Client: The target is chorismate mutase from Fungi incertae sedis.

Target sequence: MDLLKEVTLGSLRDTLVRLEDTITFAFIERAQFCTNQKIYEPGALAFDTGFNGTFLEYFLHEVETVHAKVRRYTSPDEYPFSKDLPNPVIPELNFPAYLKTNDINLNPKLYKIYVEKIVPAITKPGDDQNYGTSATRDVEVLQALSRRIHYGKFIAEAKFRDPKLQPKYIELIKCRDSVGIEALLTNTTVEEKLLRRLVKKATIYGASPIHSQSDRLKIQPNVVSQVYKEFIIPLTKEVEVEYLLKRLDD

Starting minibinder: SIEEVVSILARKANDDDYFYEDAADYLMKNYSDDEVVEIFKRFGRDEDHYEFYRRLGYFVVRRID

The predicted pose of the binder on its target:
């Protein structure tokens, strides 16, 4: 989506559907490799950099350093996982102010869930030594998931701007009723359609992998949908609720 | 039948993206999402037509509701 232009409910929905495709493909690509647990353990892979952390943390920081220099984290839909990133080396863009100013970034929580829950759910146990390639796919997944869950800010703002629902949101926000806010945000029919759509897309993508003809589908299509239901939808709602609870501040 | 249509398309397949776009449009207009998905589930790893299913799948996925 072009965030230099006015945000509409239609453009938000189109972007979320495209992110579904990106995430589904990224899961399938990561699933081509074993868990490769050494990627996620401090000290398990010896690498000559002086970096204190896991191989994935090292690699992610290197990638995000380059992304920060090319201005990616000045966009209101992209959030870094790493700290201490450089300033852009090109002039910043002036994005239209759609969101209420906020500091919401769930990437630390997303990172933990990804390593501890999502990777084991989508990969076969074992070590195939493809650490660099696996970590490359990990970064692609993490960045796509980060965009998807933080798009919850735009969704929350758009829902808040609905004049039919705004009085109810205001009431719930003033009462600090996070459970009520989440209930008002939730459309189970839309969520069920999304989950069914993910199974269909994962089936099609998984049927024709380009990497190996003899490679069995390593990820079951319903696993993509289950990860979305169990982790991605709830994380997105957490972003939406946090955004709305702070929406009336100042 | 959808199997007969897909079999004909696979035999006539070429390197033209417009062919795959038109094939996806036809299938998604004339059959349900579930019928089309079932074709990929059953035949998507056909060694004789691997490239056809890979390229068709790209356009079909973009048309899934």

Consultant: Every structure and binding outcome here is a computed prediction, not a measurement.

Client: What does V37->S/F40->N/D65->Q do to the starting binder?

Consultant: It is predicted to impair binding severely, so the starting design stays. Binder V37 originally rests against target K200, T203 and I204, and F40 against the same I204, while D65 only grazes target K193 and R197. The variant cannot be placed reliably. Two polar side chains on helix 3 probably spoil a hydrophobic patch, though no substitution is tested alone.

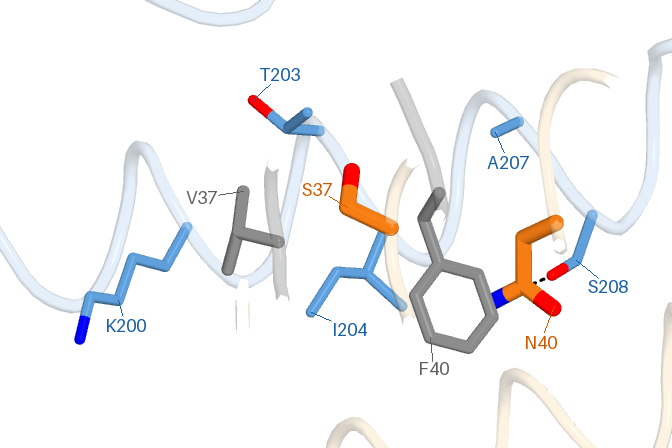
V37->S/F40->N near target K200, T203 and I204, with old side chains gray, new ones orange and target residues blue. Each close-up shows one of several predicted models, with close polar atoms joined by dashes; the text follows the consensus of the predictions, so the two can differ.

Client: What about F40->W/R45->G?

Consultant: Predicted affinity increases, making this the best design so far. Binder W40 keeps the contact with target I204 and also reaches A207. In the following loop, R45 gives up target A207 and a hydrogen bond to the backbone of target G206; G45 merely brushes target S208 and P209. The binder shifts, its D65 forming a salt bridge with target K193 and its I64 leaving target I204. The larger ring may cover more nonpolar surface, but this variant cannot apportion credit.

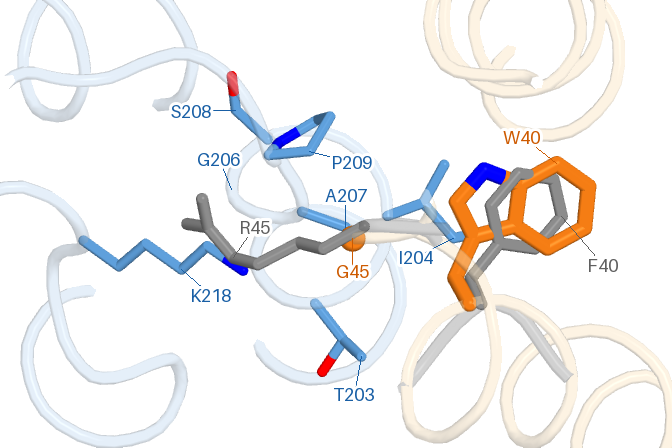
F40->W/R45->G beside target I204, G206, A207, S208 and P209.

Client: Building on that, how does V37->L/Y50->T/V60->L fare?

Consultant: Predicted affinity decreases sharply, and the variant is dropped. Binder L37 meets the same target residues as valine, and position 60 still only skims target I204. On helix 4, T50 loses the tyrosine's contact with target P209, while binder D65 gains a salt bridge with target R13. The lost contact or a poorer fit of the bulkier leucines could be responsible.

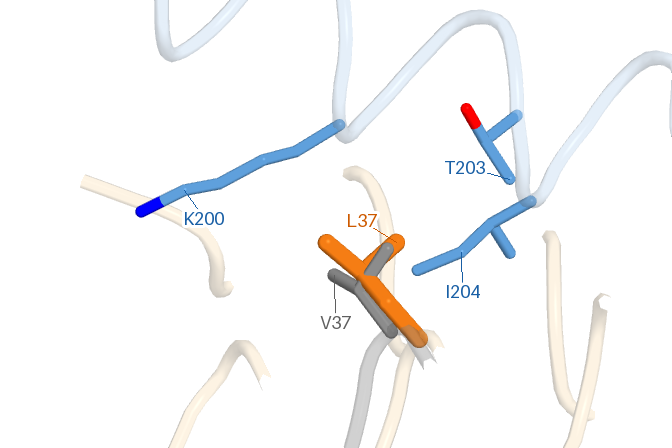
V37->L with target K200, T203 and I204.

Client: And K41->I alone?

Consultant: This substitution is predicted to impair binding greatly, so lysine stays. Binder K41, on helix 3, lies against target T203, whereas the variant has no dependable placement. A flexible, charged side chain may suit this spot better than a branched hydrophobic one, but that contact hardly explains so large an effect.

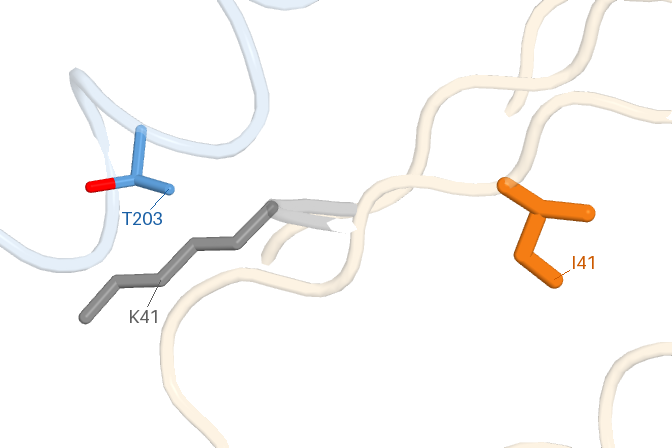
K41->I near target T203, with the variant laid onto the earlier design's pose.

Client: What happens with V37->D/I64->D?

Consultant: There is a large decrease in predicted affinity, and neither substitution is kept. Binder V37 normally touches target K200, T203 and I204, and I64, in the terminal loop, touches target R197, K200 and K201. With aspartates, no trustworthy arrangement emerges. Acids might seem suited to those basic neighbours, but lysine and arginine also have long hydrocarbon stems, which may need nonpolar partners here.

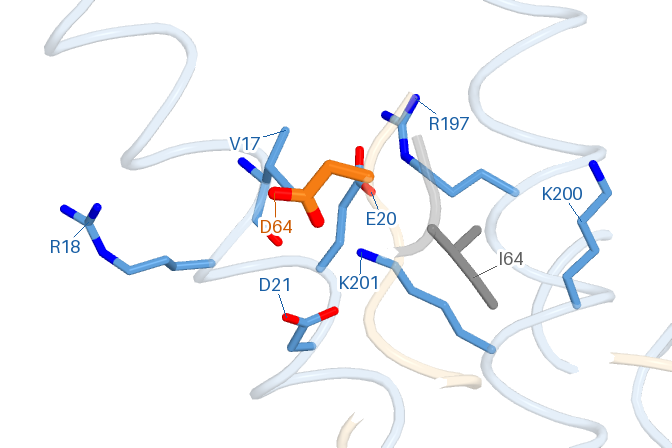
I64->D near target R197, K200 and K201, with the variant superimposed on the earlier design's pose.

Client: How about Y50->E/V61->A/I64->M?

Consultant: That combination is predicted to improve binding and becomes the best design so far. Binder E50 touches target P209 as tyrosine does, so this contact needs no ring. On helix 4, A61 retains target I204 and Y205 but releases K201. Binder M64 keeps target K200 and trades R197 and K201 for I204, which binder V37 no longer reaches. A smaller residue at 61 and a flexible one at 64 may fit better together, though their effects are not separated.

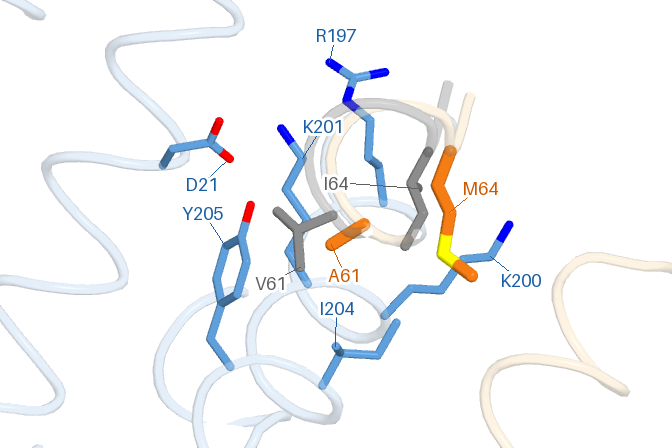
V61->A/I64->M among target R197, K200, K201, I204 and Y205.

Client: What does W40->F do in that design?

Consultant: Predicted affinity decreases, so tryptophan remains. Binder F40 holds target I204 but loses A207. Elsewhere, binder V37 regains target I204 and binder E47 parts from target P209. This isolated substitution supports tryptophan's own contribution, probably through its longer reach.

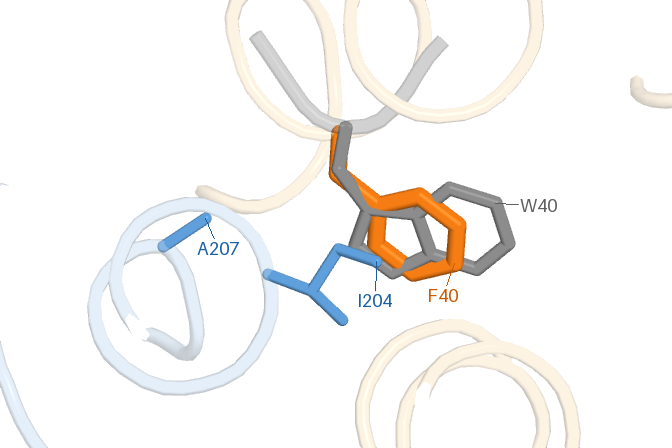
W40->F against target I204 and A207.

Client: And E50->D/R54->L/D65->L?

Consultant: Binding is predicted to be strongly impaired, and all three are discarded. Binder D50 still meets target P209, although binder E47 no longer does. L54 loses the arginine's faint touch on target S208. At the binder's end, L65 exchanges the salt bridge with target K193 for a backbone hydrogen bond to target R197. Losing that charge pair is a plausible cost, but the other substitutions may matter too.

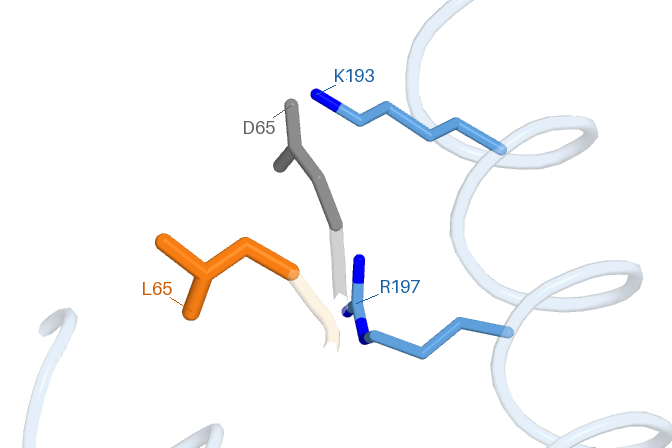
D65->L near target K193 and R197.

Client: What comes of A61->G?

Consultant: An increase in predicted affinity makes this the best design so far. Binder G61 only grazes target K201, I204 and Y205, where alanine sits firmly against the last two. Yet binder V37 and V60 now both engage target I204, and binder Y58 reaches target F25. Glycine usually destabilizes a helix, but removing the methyl group here seems to let the surrounding residues settle closer.

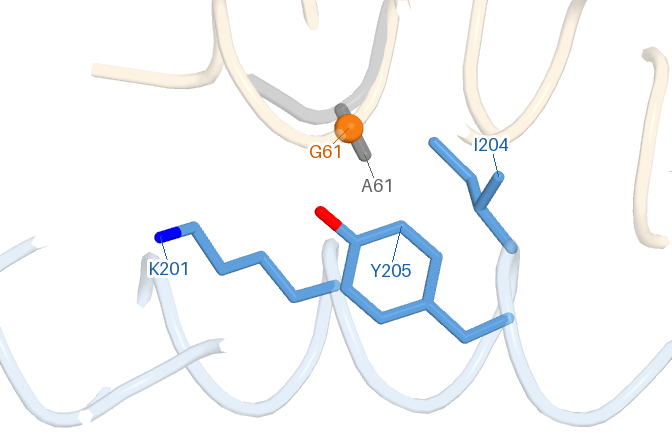
A61->G facing target K201, I204 and Y205.

Client: With that glycine in place, what about D33->L/D65->T?

Consultant: The pair is predicted to impair binding and is not retained. On helix 3, L33 still leans on target K200 but cannot form the aspartate's salt bridge. T65 loses both the bridge to target K193 and a backbone hydrogen bond to target K200, making one to target R13 instead. Binder W40 also leaves target A207. A new bridge from binder D34 to target K200, and contacts from binder M64 to target R197 and K201, apparently fail to compensate.

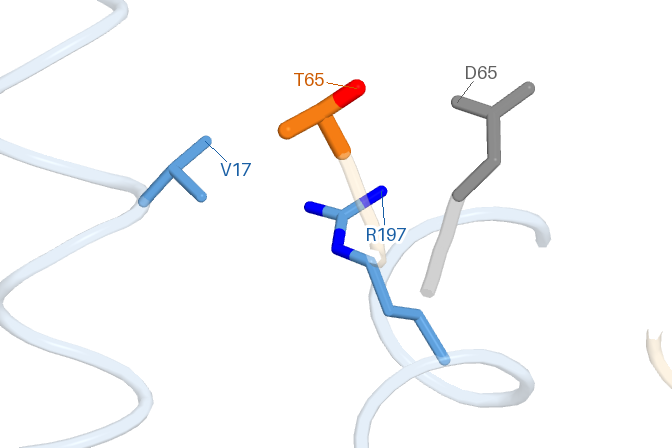
D65->T near target V17 and R197, with the old binder laid onto the new pose.

Client: How does D34->I turn out?

Consultant: Predicted affinity decreases steeply, so aspartate stays. Binder D34, on helix 3, has only a glancing contact with target K200; I34 has no stable contact, and binder W40 loses target A207. These changes seem small for such an outcome. The acid may attract the nearby lysine or stabilize the start of its own helix.

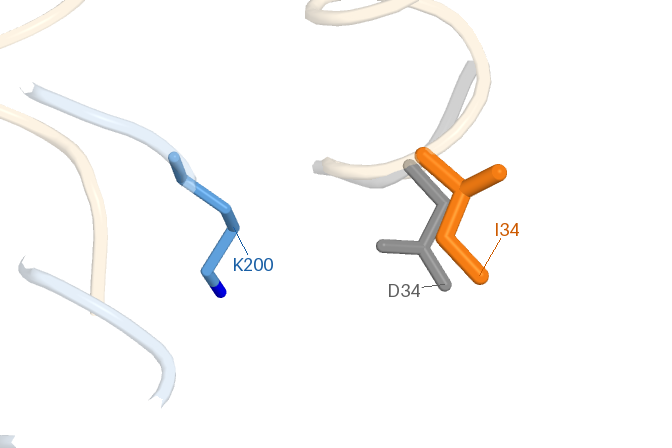
D34->I beside target K200.

Client: What does W40->F do now that position 61 is glycine?

Consultant: Again it is predicted to impair binding, and W40 is kept. Phenylalanine reaches target I204 but not A207. Binder V60 also loses target I204, and binder D65 its backbone hydrogen bond to target K200. Binder R62 moves away from the similarly charged target R18, but any relief appears insufficient.

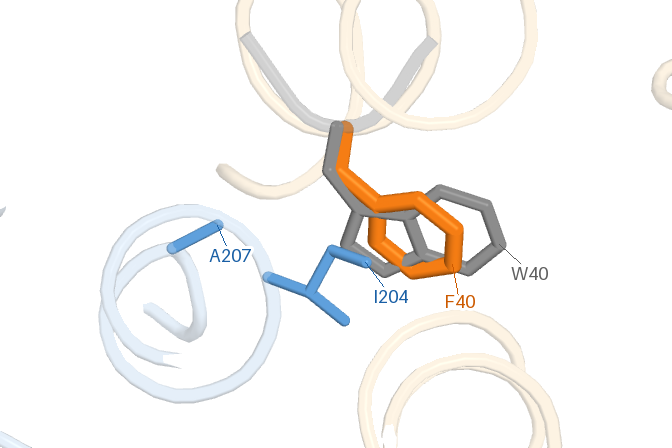
W40->F with target I204 and A207.

Client: And E47->Q?

Consultant: Predicted affinity is essentially unchanged, so the best design so far keeps E47. Either side chain in this binder loop rests on target P209, suggesting that the charge matters little. Binder R62 again moves away from target R18, without evident benefit.

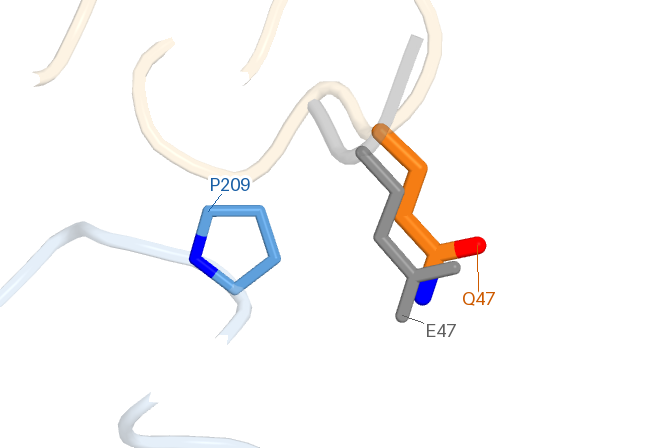
E47->Q next to target P209.

Client: What is the result of W40->F/G61->I/M64->E?

Consultant: It is predicted to impair binding drastically and is set aside. No reliable complex is modelled, so the new contacts are unknown. Binder W40, G61 and M64 all border target I204. Isoleucine may crowd the space at 61, while glutamate puts a charge where methionine offers a nonpolar surface. Only W40->F has been assessed alone.

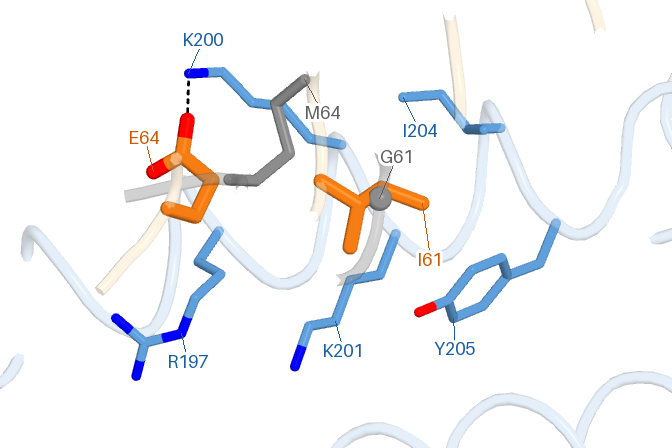
G61->I/M64->E near target K200, K201, I204 and Y205.

Client: How about D33->W/R54->L?

Consultant: Predicted affinity decreases greatly, and neither substitution carries forward. Binder W33 lies along target R197 and K200 without the salt bridge, and L54 loses light contacts with target S208 and I210. Binder D34 now pairs with target K200, and binder M64 adds target R197 and a backbone hydrogen bond to K201. However, binder W40, V60 and D65 lose target A207, I204 and K193, respectively. Both variants containing R54->L fare very poorly, but neither isolates it.

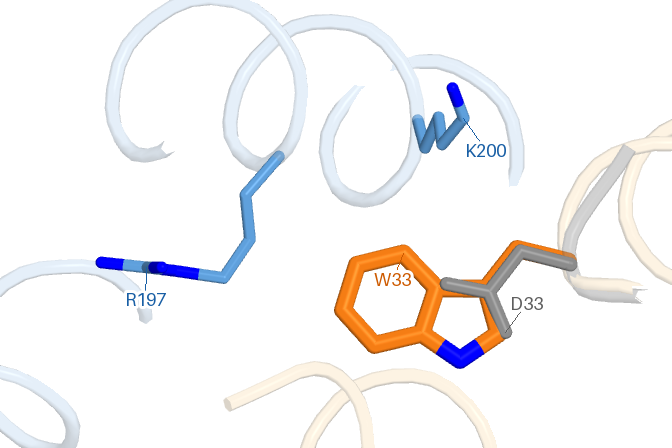
D33->W alongside target R197 and K200.

Client: What happens with V37->D/G45->R/M64->Q?

Consultant: Binding is predicted to be severely impaired, so the variant is rejected. Its position on the target is uncertain. Beforehand, binder V37 and M64 both contact target K200 and I204, and G45 skims target A207 and P209. Polar replacements at 37 and 64 probably disrupt the hydrophobic patch, though the restored arginine could contribute.

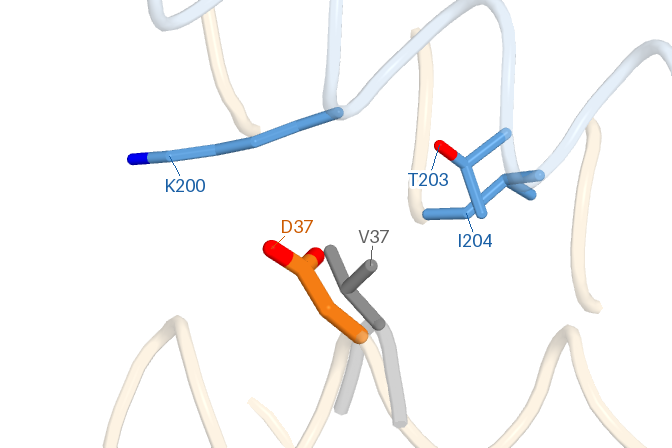
V37->D near target K200, T203 and I204, with the variant overlaid on the earlier design's pose.

Client: And A10->I/M64->I?

Consultant: Predicted affinity stays about level, and the variant is not adopted. Binder position 10, on helix 1, makes no lasting target contact either way. I64 keeps target K200 and I204 and adds R197 and K201, but binder V60 loses target I204 and binder D65 its backbone hydrogen bond to target K200. The gains and losses may cancel.

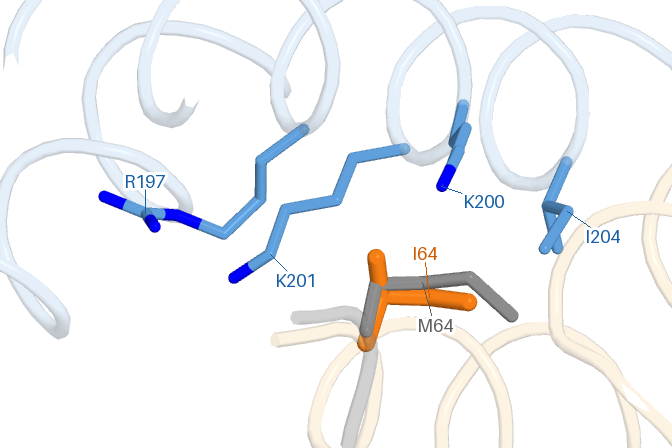
M64->I among target R197, K200, K201 and I204.

Client: Which design is best overall?

Consultant: The one carrying F40->W/R45->G/Y50->E/V61->G/I64->M. Its predicted affinity is far above the starting design's, and its interface is modelled with confidence.

Final sequence: SIEEVVSILARKANDDDYFYEDAADYLMKNYSDDEVVEIWKRFGGDEDHEEFYRRLGYFVGRRMD

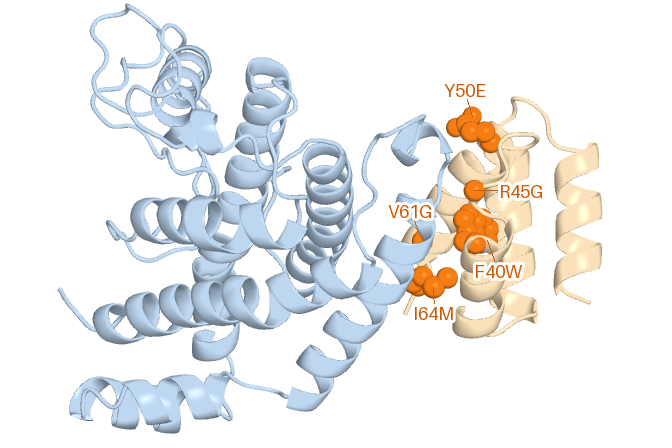
The whole final complex, with the target pale blue, the binder pale orange and side chains that differ from the start as orange spheres.

Client: What does this target want from a binder?

Consultant: The predictions favor a nonpolar patch around target I204 and the stem of K200, built from binder V37, W40, V60 and methionine or isoleucine at 64. Single substitutions support tryptophan at 40, which also reaches target A207, and glycine at 61, which seems to let binder Y58 meet target F25.

Around that patch, they favor binder acids at 33 and 34 near target K200 and at 65 near target K193, plus binder K41 against target T203. Binder positions 47 and 50 meet target P209; glutamate serves at both, and glutamine also at 47. The predictions argue against isoleucine at 34 or 41 and, with less certainty because the substitutions come in groups, against polar residues at 37 or 64, bulk at 61, and removing D33, R54 or D65.